# A minibinder against a Paenimyroides universal stress protein

A phenylalanine, followed closely by two leucines and a second phenylalanine, marked out a greasy helical patch on the target, a universal stress protein family protein from Paenimyroides. An 82-residue helical minibinder was modelled across this patch and a second, tyrosine-bearing helix. All structures and binding outcomes here were predicted by computer, and none was measured.

Target sequence: MSAVKKVLIPTDFNVKSLNVLLEFLRRNPNDQFEVILAHGYDMSYSFRDLLFYSEYKILKKIQSEEFRESCKLIENTYQSKITKLKFSILTGSTKRYVKNYVEANNIDCIVCCNDYKMKFKSRDSFNLLPYLKATKVEIINIENTQNVVSELEHSEQLADIFLSSVEQ

Starting binder sequence: GIVEIKIRILEELIEFMEKGPFSRKERNEKAREILERVKENKNLYNFVFLIYTLAFDIDDSEYEENLRFLRRLLREAREELS

Folding the sequences together gives this model.
Amino acid sequence: MSAVKKVLIPTDFNVKSLNVLLEFLRRNPNDQFEVILAHGYDMSYSFRDLLFYSEYKILKKIQSEEFRESCKLIENTYQSKITKLKFSILTGSTKRYVKNYVEANNIDCIVCCNDYKMKFKSRDSFNLLPYLKATKVEIINIENTQNVVSELEHSEQLADIFLSSVEQ
Amino acid sequence: GIVEIKIRILEELIEFMEKGPFSRKERNEKAREILERVKENKNLYNFVFLIYTLAFDIDDSEYEENLRFLRRLLREAREELS
């Protein structure tokens, strides 16, 4: 029995960022994964964010309903491949923090798209990818995400979302 | 509630640092003990993990600055609850 691999995918919580996950799943049809969709949200300069906000409150602030619905659809569509789909907020913007995070959470690999331009709703959000590249964890770069839309073609709502994200 | 628990953790960390100065290794060991204690609660774990990285897993030359930072955090947190 193959061990379930834990993969971390950096995201800006826009639906377009999910194309990397979909293509990764397509390329790995015989494997099972625990998926962590990770977002950088720097709390080191905000005392109130450090003390009074929770991960739940941050996620409600920066995730759209469309993103959450898309994640549910993906999880249901790929239930044989995705053993668990989780969100994670990385709250420190240092290489040390991110290195400590990937080690503590036993991340097996990082799946990303180098050409994806992150778009953030909050000034506190930051791009994790440069920090993730400074770790020792294997990085899988996914390019050409157009094939992913065809697998979700029967879901008119999700296909519309992904088609609009390609025109970005 | 959870803010009160965060304050108690902050108090514990400050008390530890006040008995110092402790080396980076000693500070990291203390932080790991607290992280293990709160590992089942993601909110508390993330709170401690950030403090660990910002104020504990740092160069010894920043020890006193980070202790002052934690004391300021505690004072402001108590004011918000009062």

Each trial made substitutions in the working design, meaning the best binder up to that point.

## The tyrosine helix and the leucine pair

Trial 1 made F49K in binder helix 3, where the phenylalanine had rested against target Y97, N100, Y101 and A104. The predicted effect was negative. The variant could not be placed reliably on the target, probably because a charged lysine suited this largely nonpolar surface poorly.

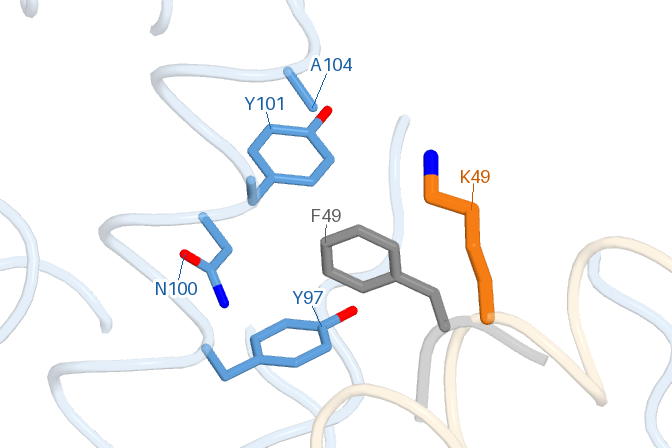
Binder F49K, with the old side chain in gray, the new one in orange, and target Y97, N100, Y101 and A104 in blue. Here and below, any dashes link polar atoms that lie close in one sampled model; the text goes by what most predictions agree on, which may be fewer bonds.

Trial 2 combined V3K, F47M and F49K. Binder V3 had touched target F52, binder F47 target L50 and L51, and binder F49 the tyrosine helix. The combination underperformed in silico. Again no dependable binding arrangement emerged, and since F49K alone could account for that, the other substitutions could not be judged.

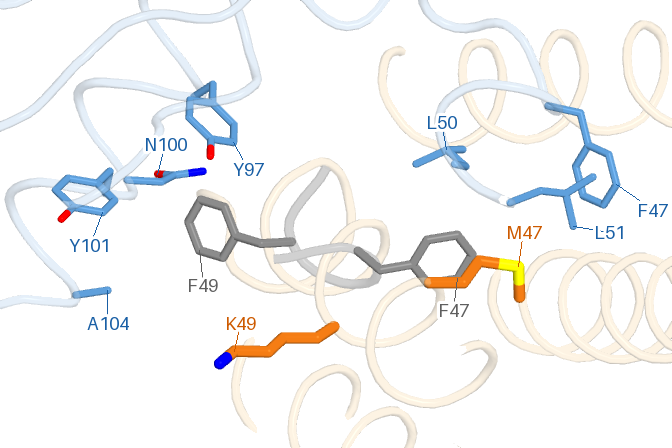
Binder F47M and F49K with target F47, L50, L51, Y97 and Y101.

Trial 3 made F47I, E76D and E80L. Binder F47 had lain on the target's leucine pair, E76 had no steady partner, and E80 had touched target F52 and formed a salt bridge with R48. Predicted binding was about unchanged, and the starting design stayed. The isoleucine kept both leucines and reached target F47, while binder L80 touched R48 without a charge pair. Gains and losses may have cancelled.

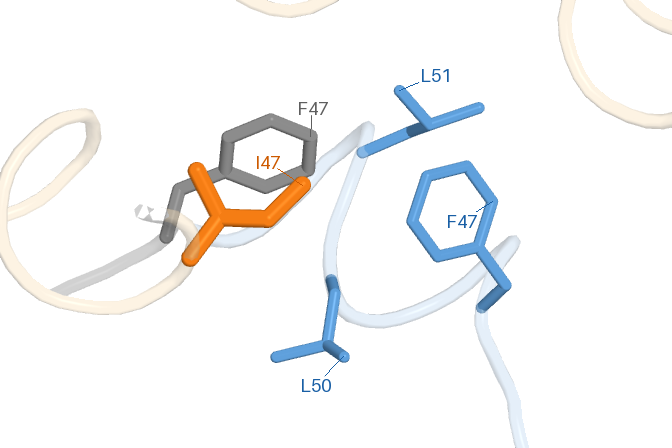
Binder F47I with target F47, L50 and L51.

Trial 4 brought together N43F, F49K and L50H. Binder N43 had touched target S54, binder F49 the tyrosine helix, and binder L50 target L50 and Y97. The set was predicted to impair binding. The complex was too uncertain to read contacts from, as with the earlier F49K variants, making the lysine the likeliest cause.

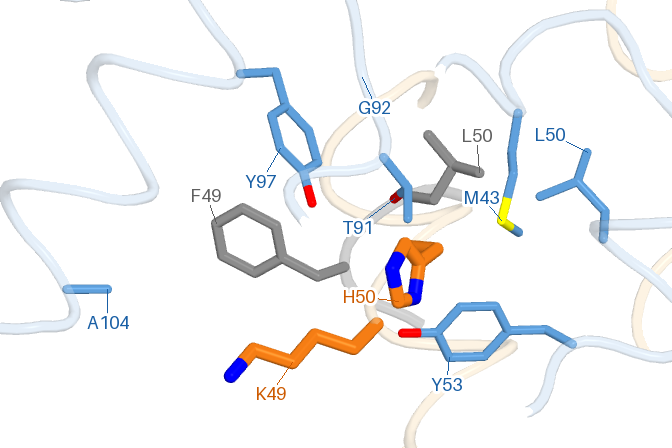
Binder L50H and F49K with target M43, L50, Y53, T91, Y97 and A104.

Trial 5 made L50H alone, replacing the binder leucine that had met target L50 and Y97. It outperformed the starting design by a wide margin in silico and became the working design. The histidine kept both contacts, added target S44, and hydrogen-bonded to the side chain and backbone of target T91. Binder N46 also gained a hydrogen bond to T91. Histidine probably satisfied polar groups that leucine could not, while still filling the space. That benefit had been hidden by its companions in trial 4.

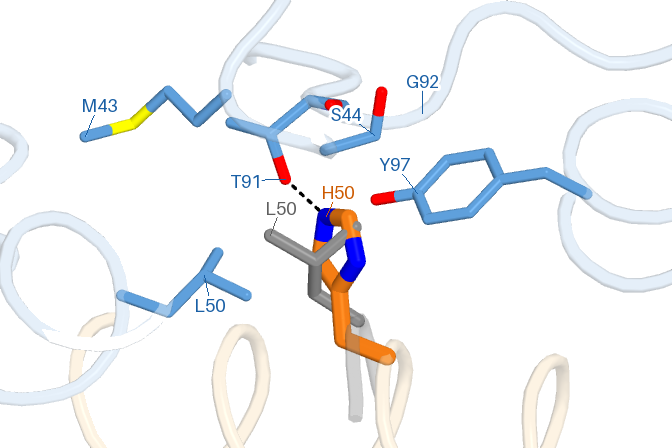
Binder L50H with target M43, S44, L50, T91 and Y97.

Trial 6 made K6L, Y52F and L73F. Binder K6, in helix 1, had touched target L51 and hydrogen-bonded to the backbone of target L50 and L51. Binder Y52 had touched target N100, and binder L73 target F47. The predicted effect was strongly negative. Binder L6 only grazed target L51 and binder F52 had no steady partner, although F73 reached target F47 and L50. The lost backbone bonds were a plausible cause, but no substitution was isolated.

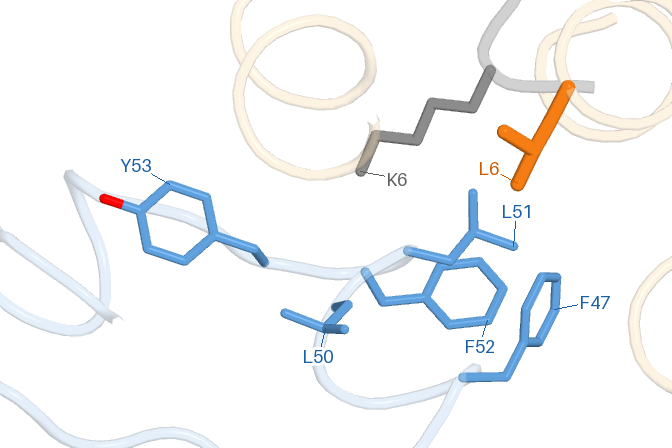
Binder K6L with target F47, L50, L51 and F52.

Trial 7 tested F49H, where the binder ring now contacted target Y97, N100 and Y101. The variant underperformed in silico. Histidine held on to Y97 and N100 but lost Y101, and nearby contacts rearranged. Together with the lysine result, this suggested that the position preferred a large nonpolar ring.

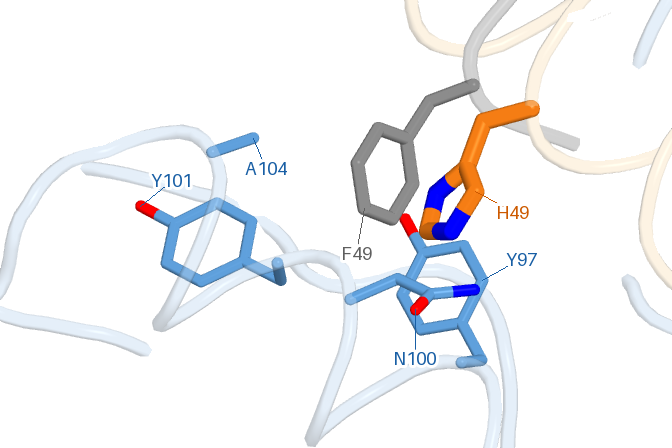
Binder F49H with target Y97, N100, Y101 and A104.

## The edges at target R48, F52 and E55

Trial 8 made K42N, Y52W and E80Y. Binder K42 had formed a salt bridge with target E55 and a hydrogen bond to the backbone of target F87. Binder Y52 had touched target N100, and E80, in helix 4, had paired with target R48 and touched L51 and F52. The set was predicted to improve binding, and all three were carried forward. Binder N42 hydrogen-bonded to E55, W52 stayed on N100, and Y80 lay against R48, L51 and F52. The salt bridges thus seemed dispensable, perhaps because aromatic packing compensated, though the credit could not be divided.

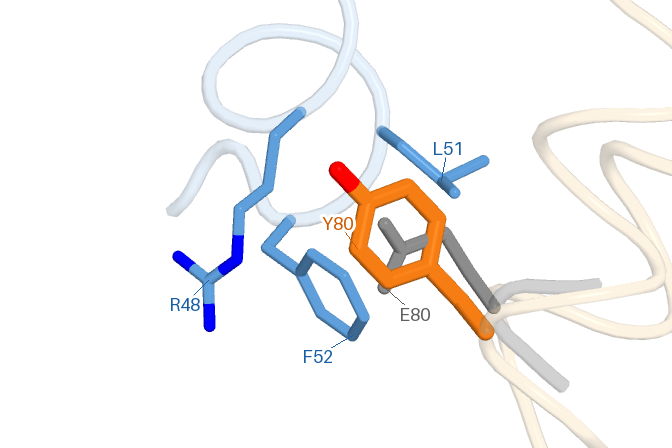
Binder E80Y with target R48, L51 and F52.

Trial 9 combined N43E, R78K and Y80E. Binder N43 had touched target Y53 and hydrogen-bonded to the backbone of target E55, R78 had no steady contact, and Y80 had covered target R48, L51 and F52. The variant underperformed badly in silico. Binder E80 regained its salt bridge but lost L51, E43 made only glancing contacts, and K78 stayed unengaged. Losing the ring and putting a negative charge near target E55 may both have contributed.

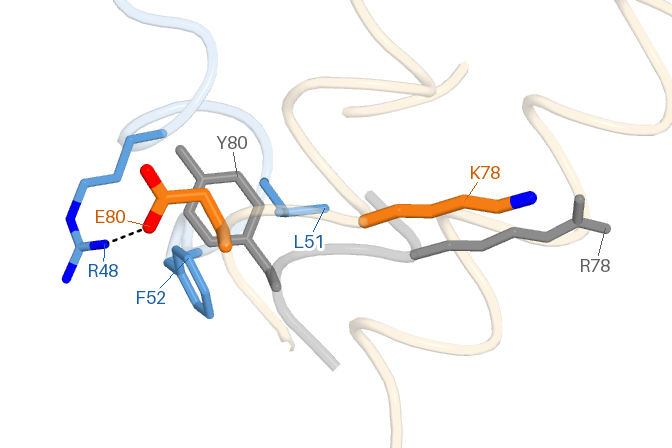
Binder Y80E and R78K with target R48, L51 and F52.

Trial 10 made V3I, at a binder valine that had touched target L51 and F52. The predicted effect was neutral, so valine stayed. Isoleucine met the same residues, and its extra carbon apparently added little.

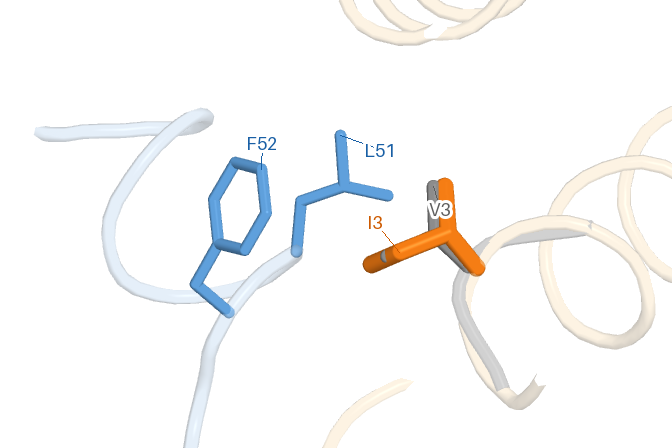
Binder V3I with target L51 and F52.

Trial 11 made N42E, replacing the asparagine that had hydrogen-bonded to target E55. Predicted binding hardly moved, and the substitution was not kept. The glutamate lost that bond and sat near the like charge of E55. The contacts did not explain this tolerance.

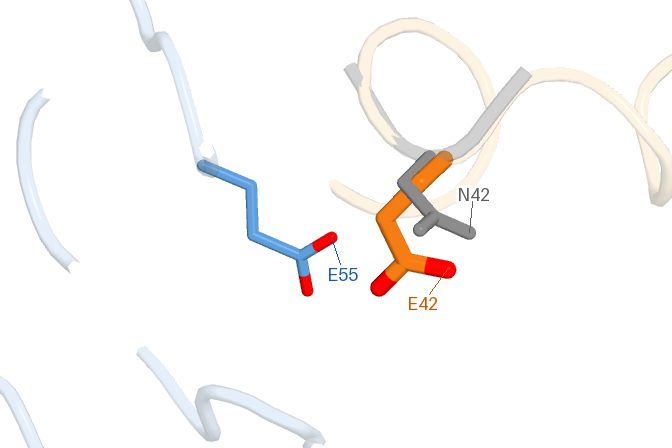
Binder N42E with target E55.

Trial 12 tested K6F, at the lysine that had bonded to the backbone of target L50 and L51. It was predicted to impair binding severely. The ring lay against target F47 and L51, but the backbone bonds vanished, as did the hydrogen bonds from binder N42 and N43 to target E55. As trial 6 had hinted, a nonpolar side chain seemed unable to replace a donor to backbone carbonyls, even beside a greasy patch.

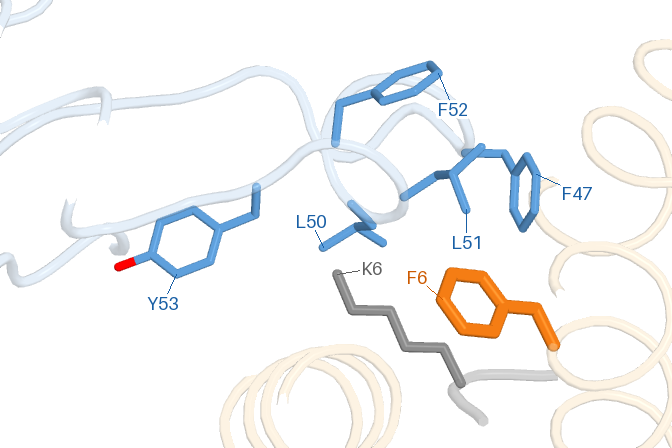
Binder K6F with target F47, L50, L51 and F52.

Trial 13 made N46Y in helix 3, where the asparagine had touched target Y53 and hydrogen-bonded to target T91. The predicted effect was negative. Tyrosine kept the Y53 contact but lost the bond, suggesting that the shorter amide was better placed for T91.

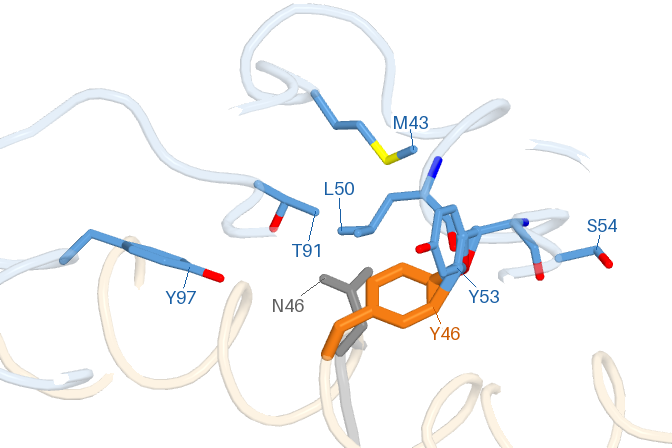
Binder N46Y with target M43, Y53, T91 and Y97.

Trial 14 made Y80F, removing the hydroxyl from the binder ring on target R48, L51 and F52. The variant ran level with the working design in silico, and tyrosine was retained. Phenylalanine kept the same partners, so the hydroxyl probably mattered little.

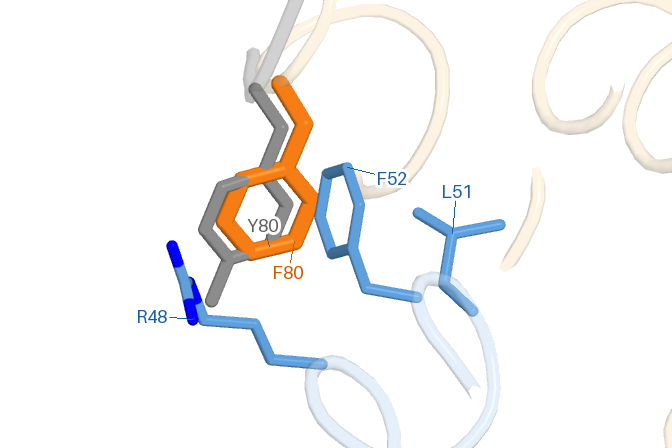
Binder Y80F with target R48, L51 and F52.

## Around target R96

Trial 15 made L54I in helix 3, at a leucine that had only brushed target R96. It was predicted to improve binding and joined the working design. The isoleucine had no steady contact with the target, so the contacts left this gain unexplained.

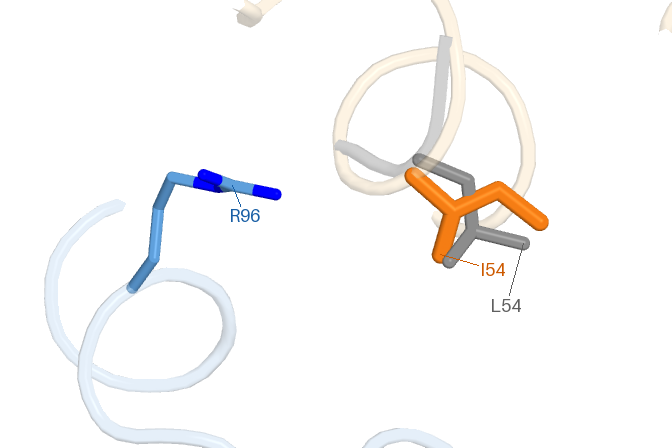
Binder L54I with target R96.

Trial 16 combined E26T, N42E and T53Y. Binder E26 had no steady partner, N42 had bonded to target E55, and T53 had touched target R96 and Y97, with a backbone hydrogen bond to R96. The predicted effect was large and negative. Binder Y53 touched target T94 and Y97 and kept the backbone bond, E42 sat near the like charge of E55, and T26 remained unengaged. Binder N46 traded its bond to target T91 for one to target Y53. Since N42E alone had been neutral, the other substitutions or the combination may have shifted helix 3 unfavorably.

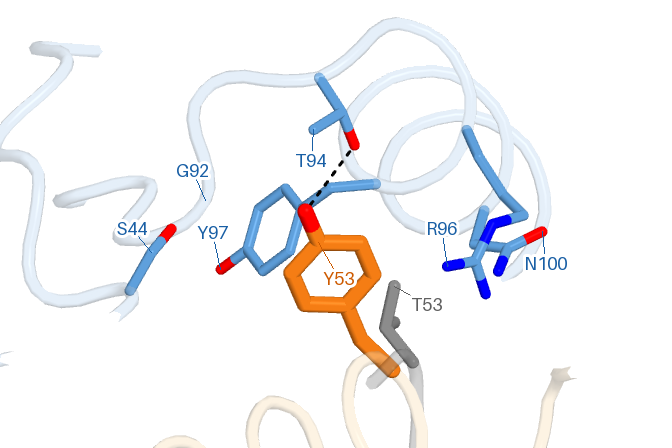
Binder T53Y with target S44, G92, T94, R96 and Y97.

Trial 17 combined V3I, N28E, T53Y and N66G. Binder V3 had touched target L51 and F52, T53 had met target R96 and Y97, and N28 and N66 had no steady contacts. The variant far outperformed the working design in silico, and all four substitutions were kept. Binder Y53 nestled against target Y45, R96 and Y97 and hydrogen-bonded to T94, while binder H50 reached target M43 and Y45. Binder E28 lay near the like charge of target E103, yet binder R32 gained a salt bridge to E103. Binder I3 touched only target F52, G66 had no steady partner, and K6 lost its bond to target L50. The tyrosine's fit may have helped, but its opposite fortunes in trials 16 and 17 left the credit with the combination.

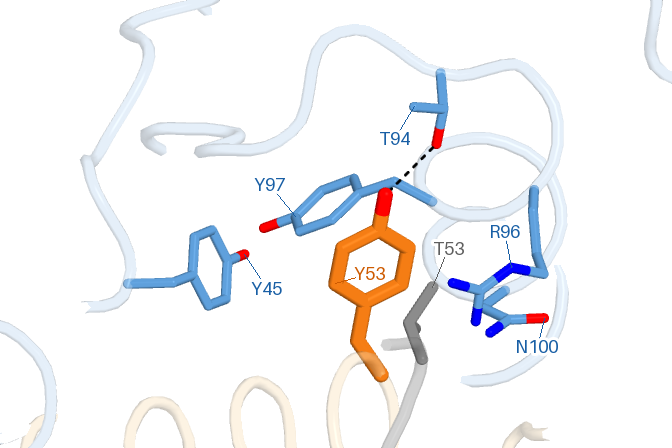
Binder T53Y with target Y45, T94, R96, Y97 and N100.

## The whole interface

The design from trial 17 was the best overall, with a confidently modelled interface and far better predicted binding than the start. It carried V3I, N28E, K42N, L50H, Y52W, T53Y, L54I, N66G and E80Y.

Final binder sequence: GIIEIKIRILEELIEFMEKGPFSRKEREEKAREILERVKENNNLYNFVFHIWYIAFDIDDSEYEEGLRFLRRLLREAREYLS

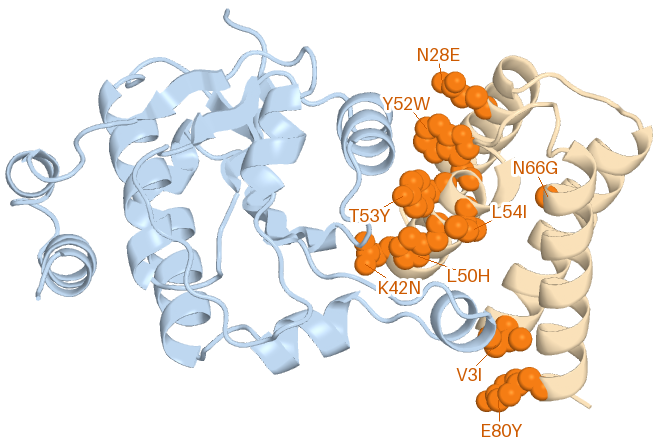
The final complex, with the target in pale blue, the binder in pale orange, and side chains that differ from the start as orange spheres.

The predictions favored nonpolar packing combined with well-placed hydrogen bonds. On binder helix 3, that meant phenylalanine at 49 against target Y97 and Y101, histidine at 50 bonding to target T91, and a compact asparagine at 46. Isoleucine at 54 was favored for unclear reasons, and tyrosine at 53 in only one of two combinations. At the greasy patch, the predictions favored lysine at binder position 6 to reach the target backbone, and probably an aromatic ring at 80. Binder positions 3 and 42 were more forgiving. The substitutions to avoid were charged or polar residues at 49, nonpolar ones at 6, a bulky ring at 46, and possibly glutamate at 43.